Mutating a minibinder against tetratricopeptide repeat protein 12

The starting design was a helical minibinder of 83 residues that lay against tetratricopeptide repeat protein 12 from Ditrysia, mainly through its second and third helices and the loop between them. All structures and binding outcomes described here were predicted by computation, and none was measured in an assay.

Target sequence: MDKNAWMASVERDAAERAHDKRVRRERAQTLKTRAAKAFRRGDYSGALSCYNKALEQIKDDPTVYCDRALTNVKLKDYQKVFPDCETALRLNEKSYKARIYKAKAHKELEEIDKYEESRKELEEIFPQHKELTDYFLNKKEESEEEN

Starting binder sequence: MLEEYIAMVEKIKNSKDKKEAVRIIRKLIIEIFEFDDDVSVDDIQKLYKALLEIEKAVKEGDEEKARKLAEELKKLLESIYLR

Folding the sequences together gives this model.
Amino acid sequence: MDKNAWMASVERDAAERAHDKRVRRERAQTLKTRAAKAFRRGDYSGALSCYNKALEQIKDDPTVYCDRALTNVKLKDYQKVFPDCETALRLNEKSYKARIYKAKAHKELEEIDKYEESRKELEEIFPQHKELTDYFLNKKEESEEEN
Amino acid sequence: MLEEYIAMVEKIKNSKDKKEAVRIIRKLIIEIFEFDDDVSVDDIQKLYKALLEIEKAVKEGDEEKARKLAEELKKLLESIYLR
Repeated sequence: MDKNAWMASVERDAAERAHDKRVRRERAQTLKTRAAKAFRRGDYSGALSCYNKALEQIKDDPTVYCDRALTNVKLKDYQKVFPDCETALRLNEKSYKARIYKAKAHKELEEIDKYEESRKELEEIFPQHKELTDYFLNKKEESEEEN
Repeated sequence: MLEEYIAMVEKIKNSKDKKEAVRIIRKLIIEIFEFDDDVSVDDIQKLYKALLEIEKAVKEGDEEKARKLAEELKKLLESIYLR
């Protein structure tokens, strides 16, 4: 009887962990959706709050770290961009978004050597996307009205 | 998302102001990049290049070419999002 009772206990504990993980992931997804809506209407502080709460629920989604990094770019809090980009790259080494936001933050902080290093890494990893990379790294320094 | 992007393309087609049309073009590629986790870098590049061709036609004043290219962009968006 002890063998059957032990197996039932092991199975119950596994089911509880799976349920808890599912609930956290569902809550994080709800918070991501809410954050995106706030972001789209220009409420970057509200979006940041929702992304912070989403990352209290789950730690393994590189897209949420990228979204929070972008939100800090919009808030011009460039120093806060790097920890999120570093975490996103640890979870997905070839994240195009994380590498773009990291390079952008270096550029806005006028850290020219680090910006050029980041740009070279982007060109090495994404050699076929150089024009796209140039566009995203330069888009906010050029006025749409100048030409 | 697709419905919003299609609406932006329609605004580009119907804009009487070249500067407004260019602004909407630039906004569209930025929004796709920023909001869509599932669109590959290759697809984003296809959209970017399509938008550059529309922008060029708008700046040259070639309204017929710009409309034709905008219709092609709508098909590209549909092919990416309606798989």

On the binder's second helix, Phe33 sat among the target's Tyr96, Lys97, Ile100, Tyr101 and Phe136. Beside it, Glu34 formed a salt bridge with target Lys74, and Phe35 rested against target Phe39 and Arg40. From the third helix, Val41, Ile44, Gln45 and Tyr48 covered a surface around the target's His129 and Leu132. Each mutant was made from the best design so far, called the incumbent, and compared with it.

Introduced into the starting binder, tryptophan in place of Val41 produced a large loss in predicted binding. Valine had touched target Tyr96 and His129, and the indole also reached Lys97. However, binder Asp36 and Asp42 lost their hydrogen bonds to the target, and binder Ile44 parted from target Leu132. The bulky ring probably displaced its neighbors.

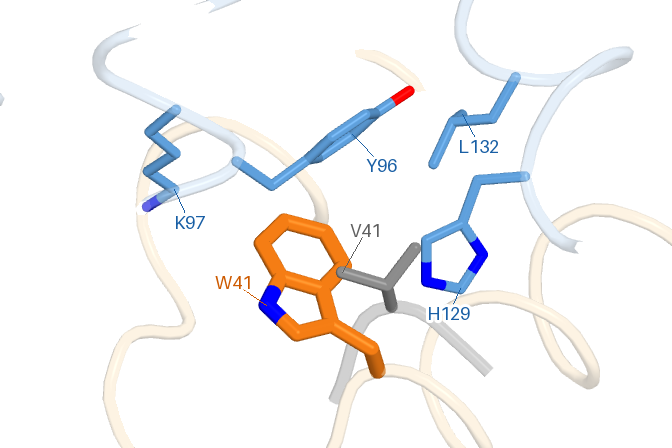
Tryptophan in place of binder Val41, with the old side chain gray, the new one orange, and target Tyr96, Lys97, His129 and Leu132 blue. Here and below, any dashes link polar atoms that lie close in one sampled model; the description keeps to bonds found in a majority of the models.

The effect of lysine in place of binder Asp37 on predicted binding was neutral. The loop aspartate had formed salt bridges with target Lys32 and Lys97, but lay near the like charge of target Asp67. Lysine paired with Asp67 instead, while binder Ile44 lost touch with target Leu132. This patch of mixed charge apparently offered partners to either sign.

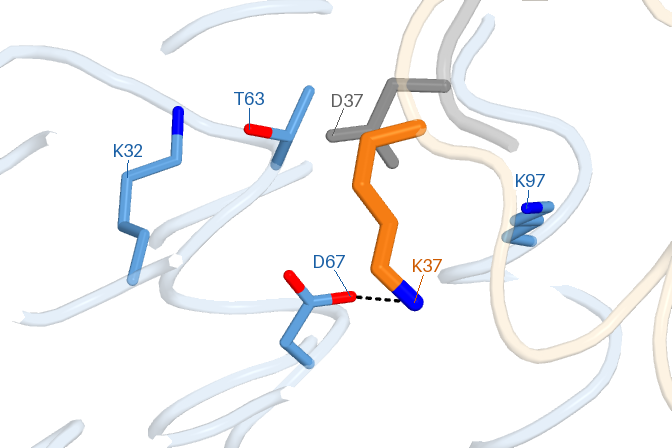
Lysine in place of binder Asp37, with target Lys32, Thr63, Asp67 and Lys97.

For leucine in place of binder Val41, the computed call was that binding was flat. Leucine kept valine's contacts and extended to target Phe126 and Leu132, but the hydrogen bond from binder Asp36 to target Lys97 disappeared. The site seemed to accept a modest increase in size without rewarding it.

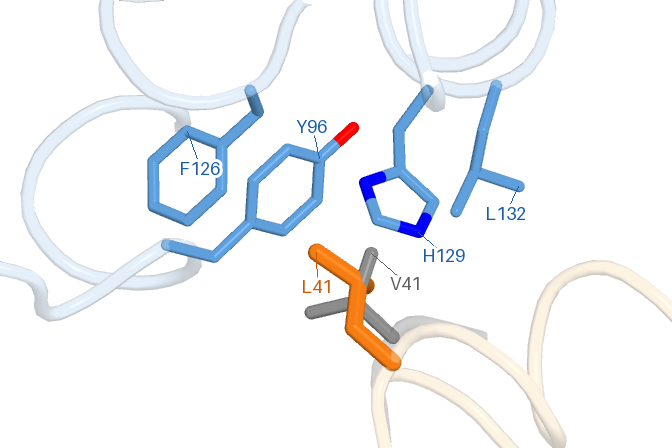
Leucine in place of binder Val41, with target Tyr96, Phe126, His129 and Leu132.

In comparison to the incumbent, the binder carrying serine in place of Lys49 showed essentially no change in predicted affinity. The lysine had only grazed target Glu131, and serine made no lasting contact, as suited a peripheral position. Elsewhere, binder Glu34 gained a salt bridge to target Lys139 and binder Val41 reached target Phe126, while binder Gln45 lost its hydrogen bond.

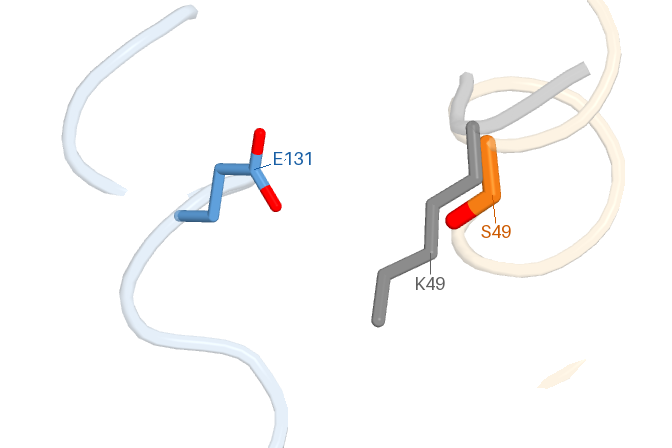
Serine in place of binder Lys49, with target Glu131.

Serine in place of binder Val41 produced no net change in modelled binding. The serine still touched target Tyr96 and now made hydrogen bonds with target His129, which may have compensated for the smaller nonpolar surface. Taken with leucine and tryptophan, this suggested that avoiding great bulk mattered more here than polarity.

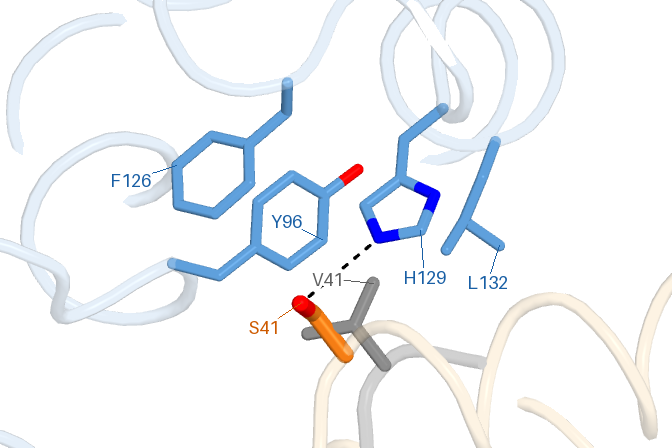
Serine in place of binder Val41, with target Tyr96, Phe126, His129 and Leu132.

The predicted effect of histidine in place of binder Phe33 was negative. Histidine retained target Tyr96, Tyr101 and Phe136 and the backbone hydrogen bond to Lys97, but no longer nestled against Ile100 or Lys97. Binder Asp36 also lost its bond to that lysine. A smaller, more polar ring was probably a poorer match for this largely hydrophobic pocket.

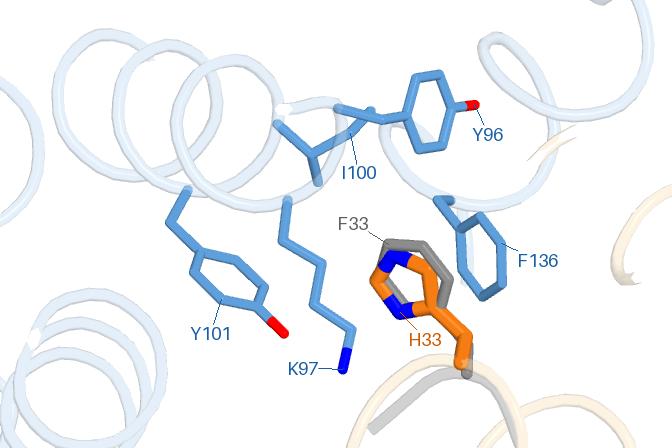
Histidine in place of binder Phe33, with target Tyr96, Lys97, Ile100, Tyr101 and Phe136.

With methionine in place of binder Ile44, the call was that predicted binding was up. Isoleucine had touched only target Leu132, whereas the longer, flexible methionine also reached Phe136, plausibly fitting this nonpolar surface better. Binder Glu34 again gained target Lys139, and binder Val41 gained target Phe126, although those contacts had accompanied no benefit in the Lys49 mutant. This mutant became the incumbent.

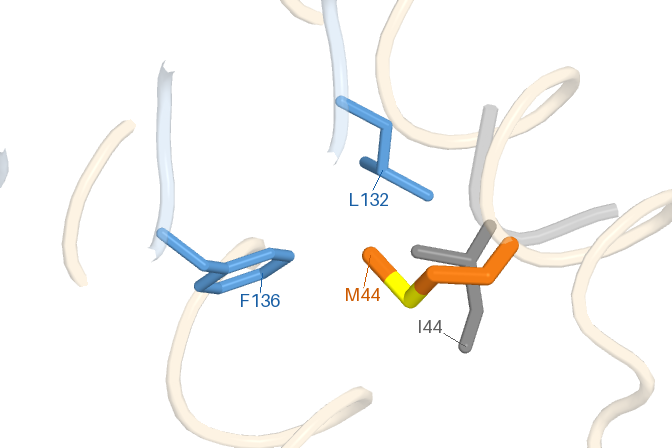
Methionine in place of binder Ile44, with target Leu132 and Phe136.

Compared with the new incumbent, the binder carrying asparagine in place of Gln45 showed about the same predicted affinity. Glutamine had leaned against target His129 and made a hydrogen bond to the backbone of target Gln128. The shorter amide kept only the His129 contact, so the hydrogen bond appeared dispensable.

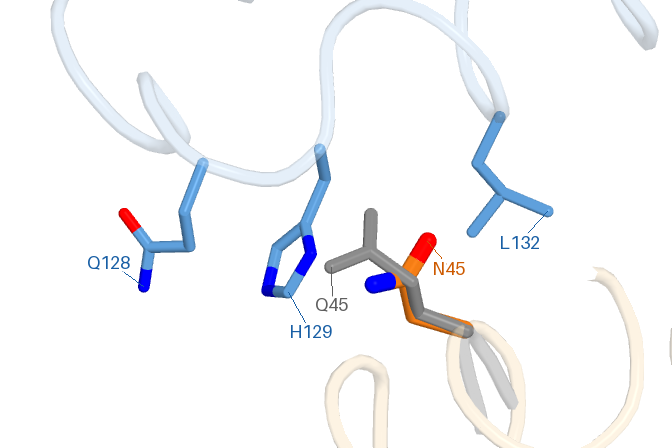
Asparagine in place of binder Gln45, with target Gln128, His129 and Leu132.

Introduced into the incumbent, leucine in place of Phe35 produced a gain in predicted binding. Both side chains lay against target Phe39 and Arg40, so the contacts did not explain the difference. The smaller hydrophobic group may simply have fitted more comfortably. This mutant, carrying both Leu35 and Met44, became the incumbent.

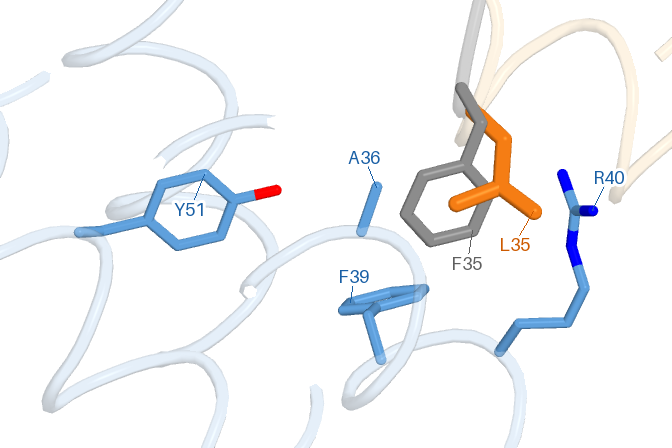
Leucine in place of binder Phe35, with target Ala36, Phe39, Arg40 and Tyr51.

The effect of methionine in place of binder Phe33 on computed binding was negative. Methionine preserved most of the pocket contacts and the backbone hydrogen bond, but lost target Tyr101. Since histidine had also fallen short, the pocket seemed to favor the combination of size, flatness and hydrophobicity that phenylalanine supplied.

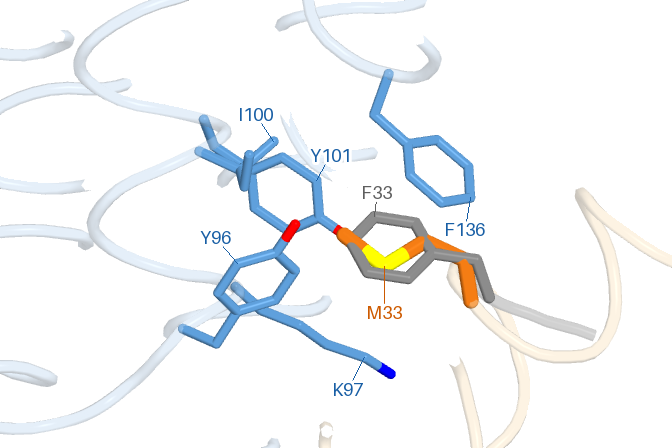
Methionine in place of binder Phe33, with target Tyr96, Lys97, Ile100, Tyr101 and Phe136.

The call for isoleucine in place of binder Gln45 was that predicted binding was sharply down. Isoleucine gave up the bond to target Gln128, kept His129 and added Leu132. Meanwhile, binder Met44 lost target Leu132 and binder Val41 lost target Phe126. Asparagine had shed the same hydrogen bond harmlessly, so a likelier cause was that isoleucine, which branches close to the backbone, disturbed the neighboring packing.

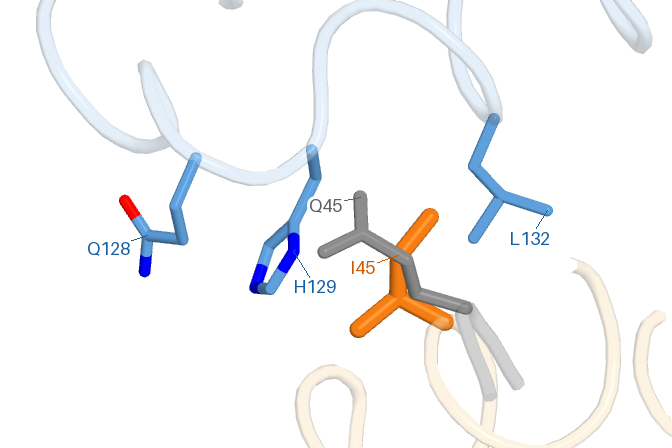
Isoleucine in place of binder Gln45, with target Gln128, His129 and Leu132.

Relative to the incumbent, the binder carrying valine in place of Glu34 showed a large loss of predicted affinity. Glutamate had touched target Leu70 and bridged to Lys74 and Lys139, despite the nearby like charge of target Glu141. Valine kept Leu70 and added target Phe39, but could form no salt bridges. The extra hydrophobic contact was apparently a poor exchange for charge pairing.

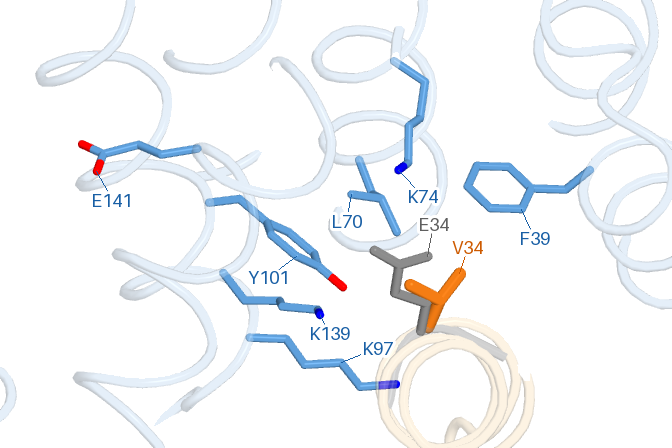
Valine in place of binder Glu34, with target residues including Phe39, Leu70, Lys74 and Lys139.

Placed in the incumbent, leucine in place of Glu31 produced no net change in predicted binding. Glutamate had scarcely met target Arg40, while leucine settled against it. An arginine's aliphatic stem can support such contact, but here it seemed to add little.

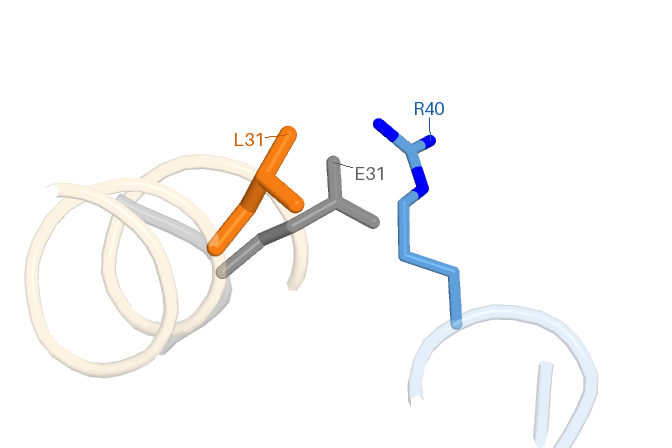
Leucine in place of binder Glu31, with target Arg40.

The modelled effect of methionine in place of binder Gln45 was neutral. Like isoleucine, it lost the bond to target Gln128 and touched His129 and Leu132, yet its neighbors kept their contacts. That contrast pointed to shape, more than hydrophobicity, as the trouble with isoleucine, since an unbranched chain could bend to fit.

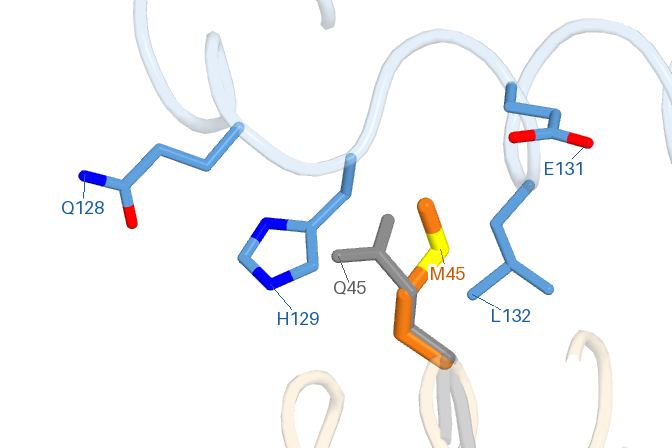
Methionine in place of binder Gln45, with target Gln128, His129, Glu131 and Leu132.

For arginine in place of binder Ile30, the call was that predicted binding was flat. Isoleucine had rested against target Lys139. Arginine brought a like charge near that lysine, and binder Glu34 lost its bridge to it. Both changes looked unfavorable, so the contacts did not account for the outcome, though they suggested that Lys139 was a minor partner.

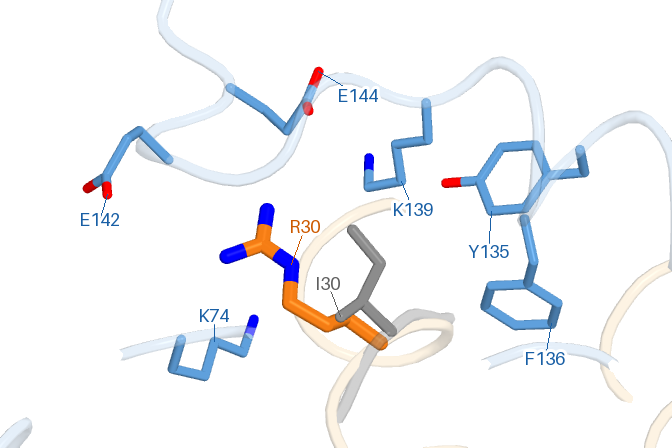
Arginine in place of binder Ile30, with target residues including Tyr135, Phe136, Lys139 and Glu142.

In comparison to the incumbent, the binder carrying aspartate in place of Glu34 showed a loss of predicted affinity. Aspartate kept target Leu70 and gained hydrogen bonds with target Lys97 and Tyr101, but bridged to neither Lys74 nor Lys139. The charge was unchanged, so the shorter side chain probably lacked the reach. Its new polar contacts may explain why it suffered less than valine.

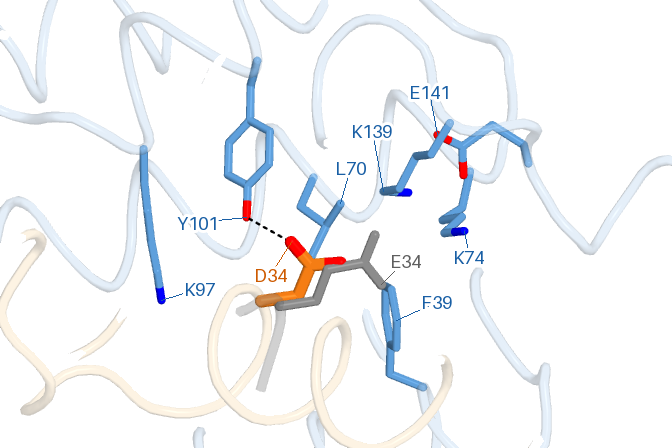
Aspartate in place of binder Glu34, with target residues including Lys74, Lys97, Tyr101 and Lys139.

The best design overall carried leucine in place of Phe35 and methionine in place of Ile44. It was predicted to bind better than the starting design, with a confidently modelled interface. In that model, binder Met44 still touched target Leu132, but its contact with Phe136 was no longer evident, leaving the reason for its benefit uncertain.

Final binder sequence: MLEEYIAMVEKIKNSKDKKEAVRIIRKLIIEIFELDDDVSVDDMQKLYKALLEIEKAVKEGDEEKARKLAEELKKLLESIYLR

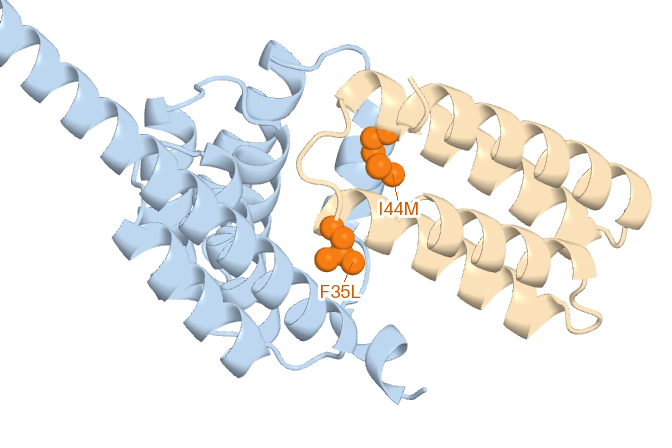
The final complex, with the target pale blue, the binder pale orange, and the side chains that differ from the start as orange spheres.

For this target, the predictions favored phenylalanine at binder position 33, filling the pocket of target Tyr96, Lys97, Ile100, Tyr101 and Phe136, and glutamate at position 34, long enough to pair with target Lys74. They preferred leucine to phenylalanine at binder position 35, against target Phe39 and Arg40, and methionine to isoleucine at position 44, against target Leu132. Near target His129, binder position 41 accepted small or medium side chains, and position 45 accepted amides or methionine. Binder positions 30, 31, 37 and 49 each tolerated the change of charge tried there. The predictions argued against replacing the phenyl ring at 33, shortening or neutralizing the acid at 34, placing tryptophan's bulk at 41, and putting isoleucine's branch at 45.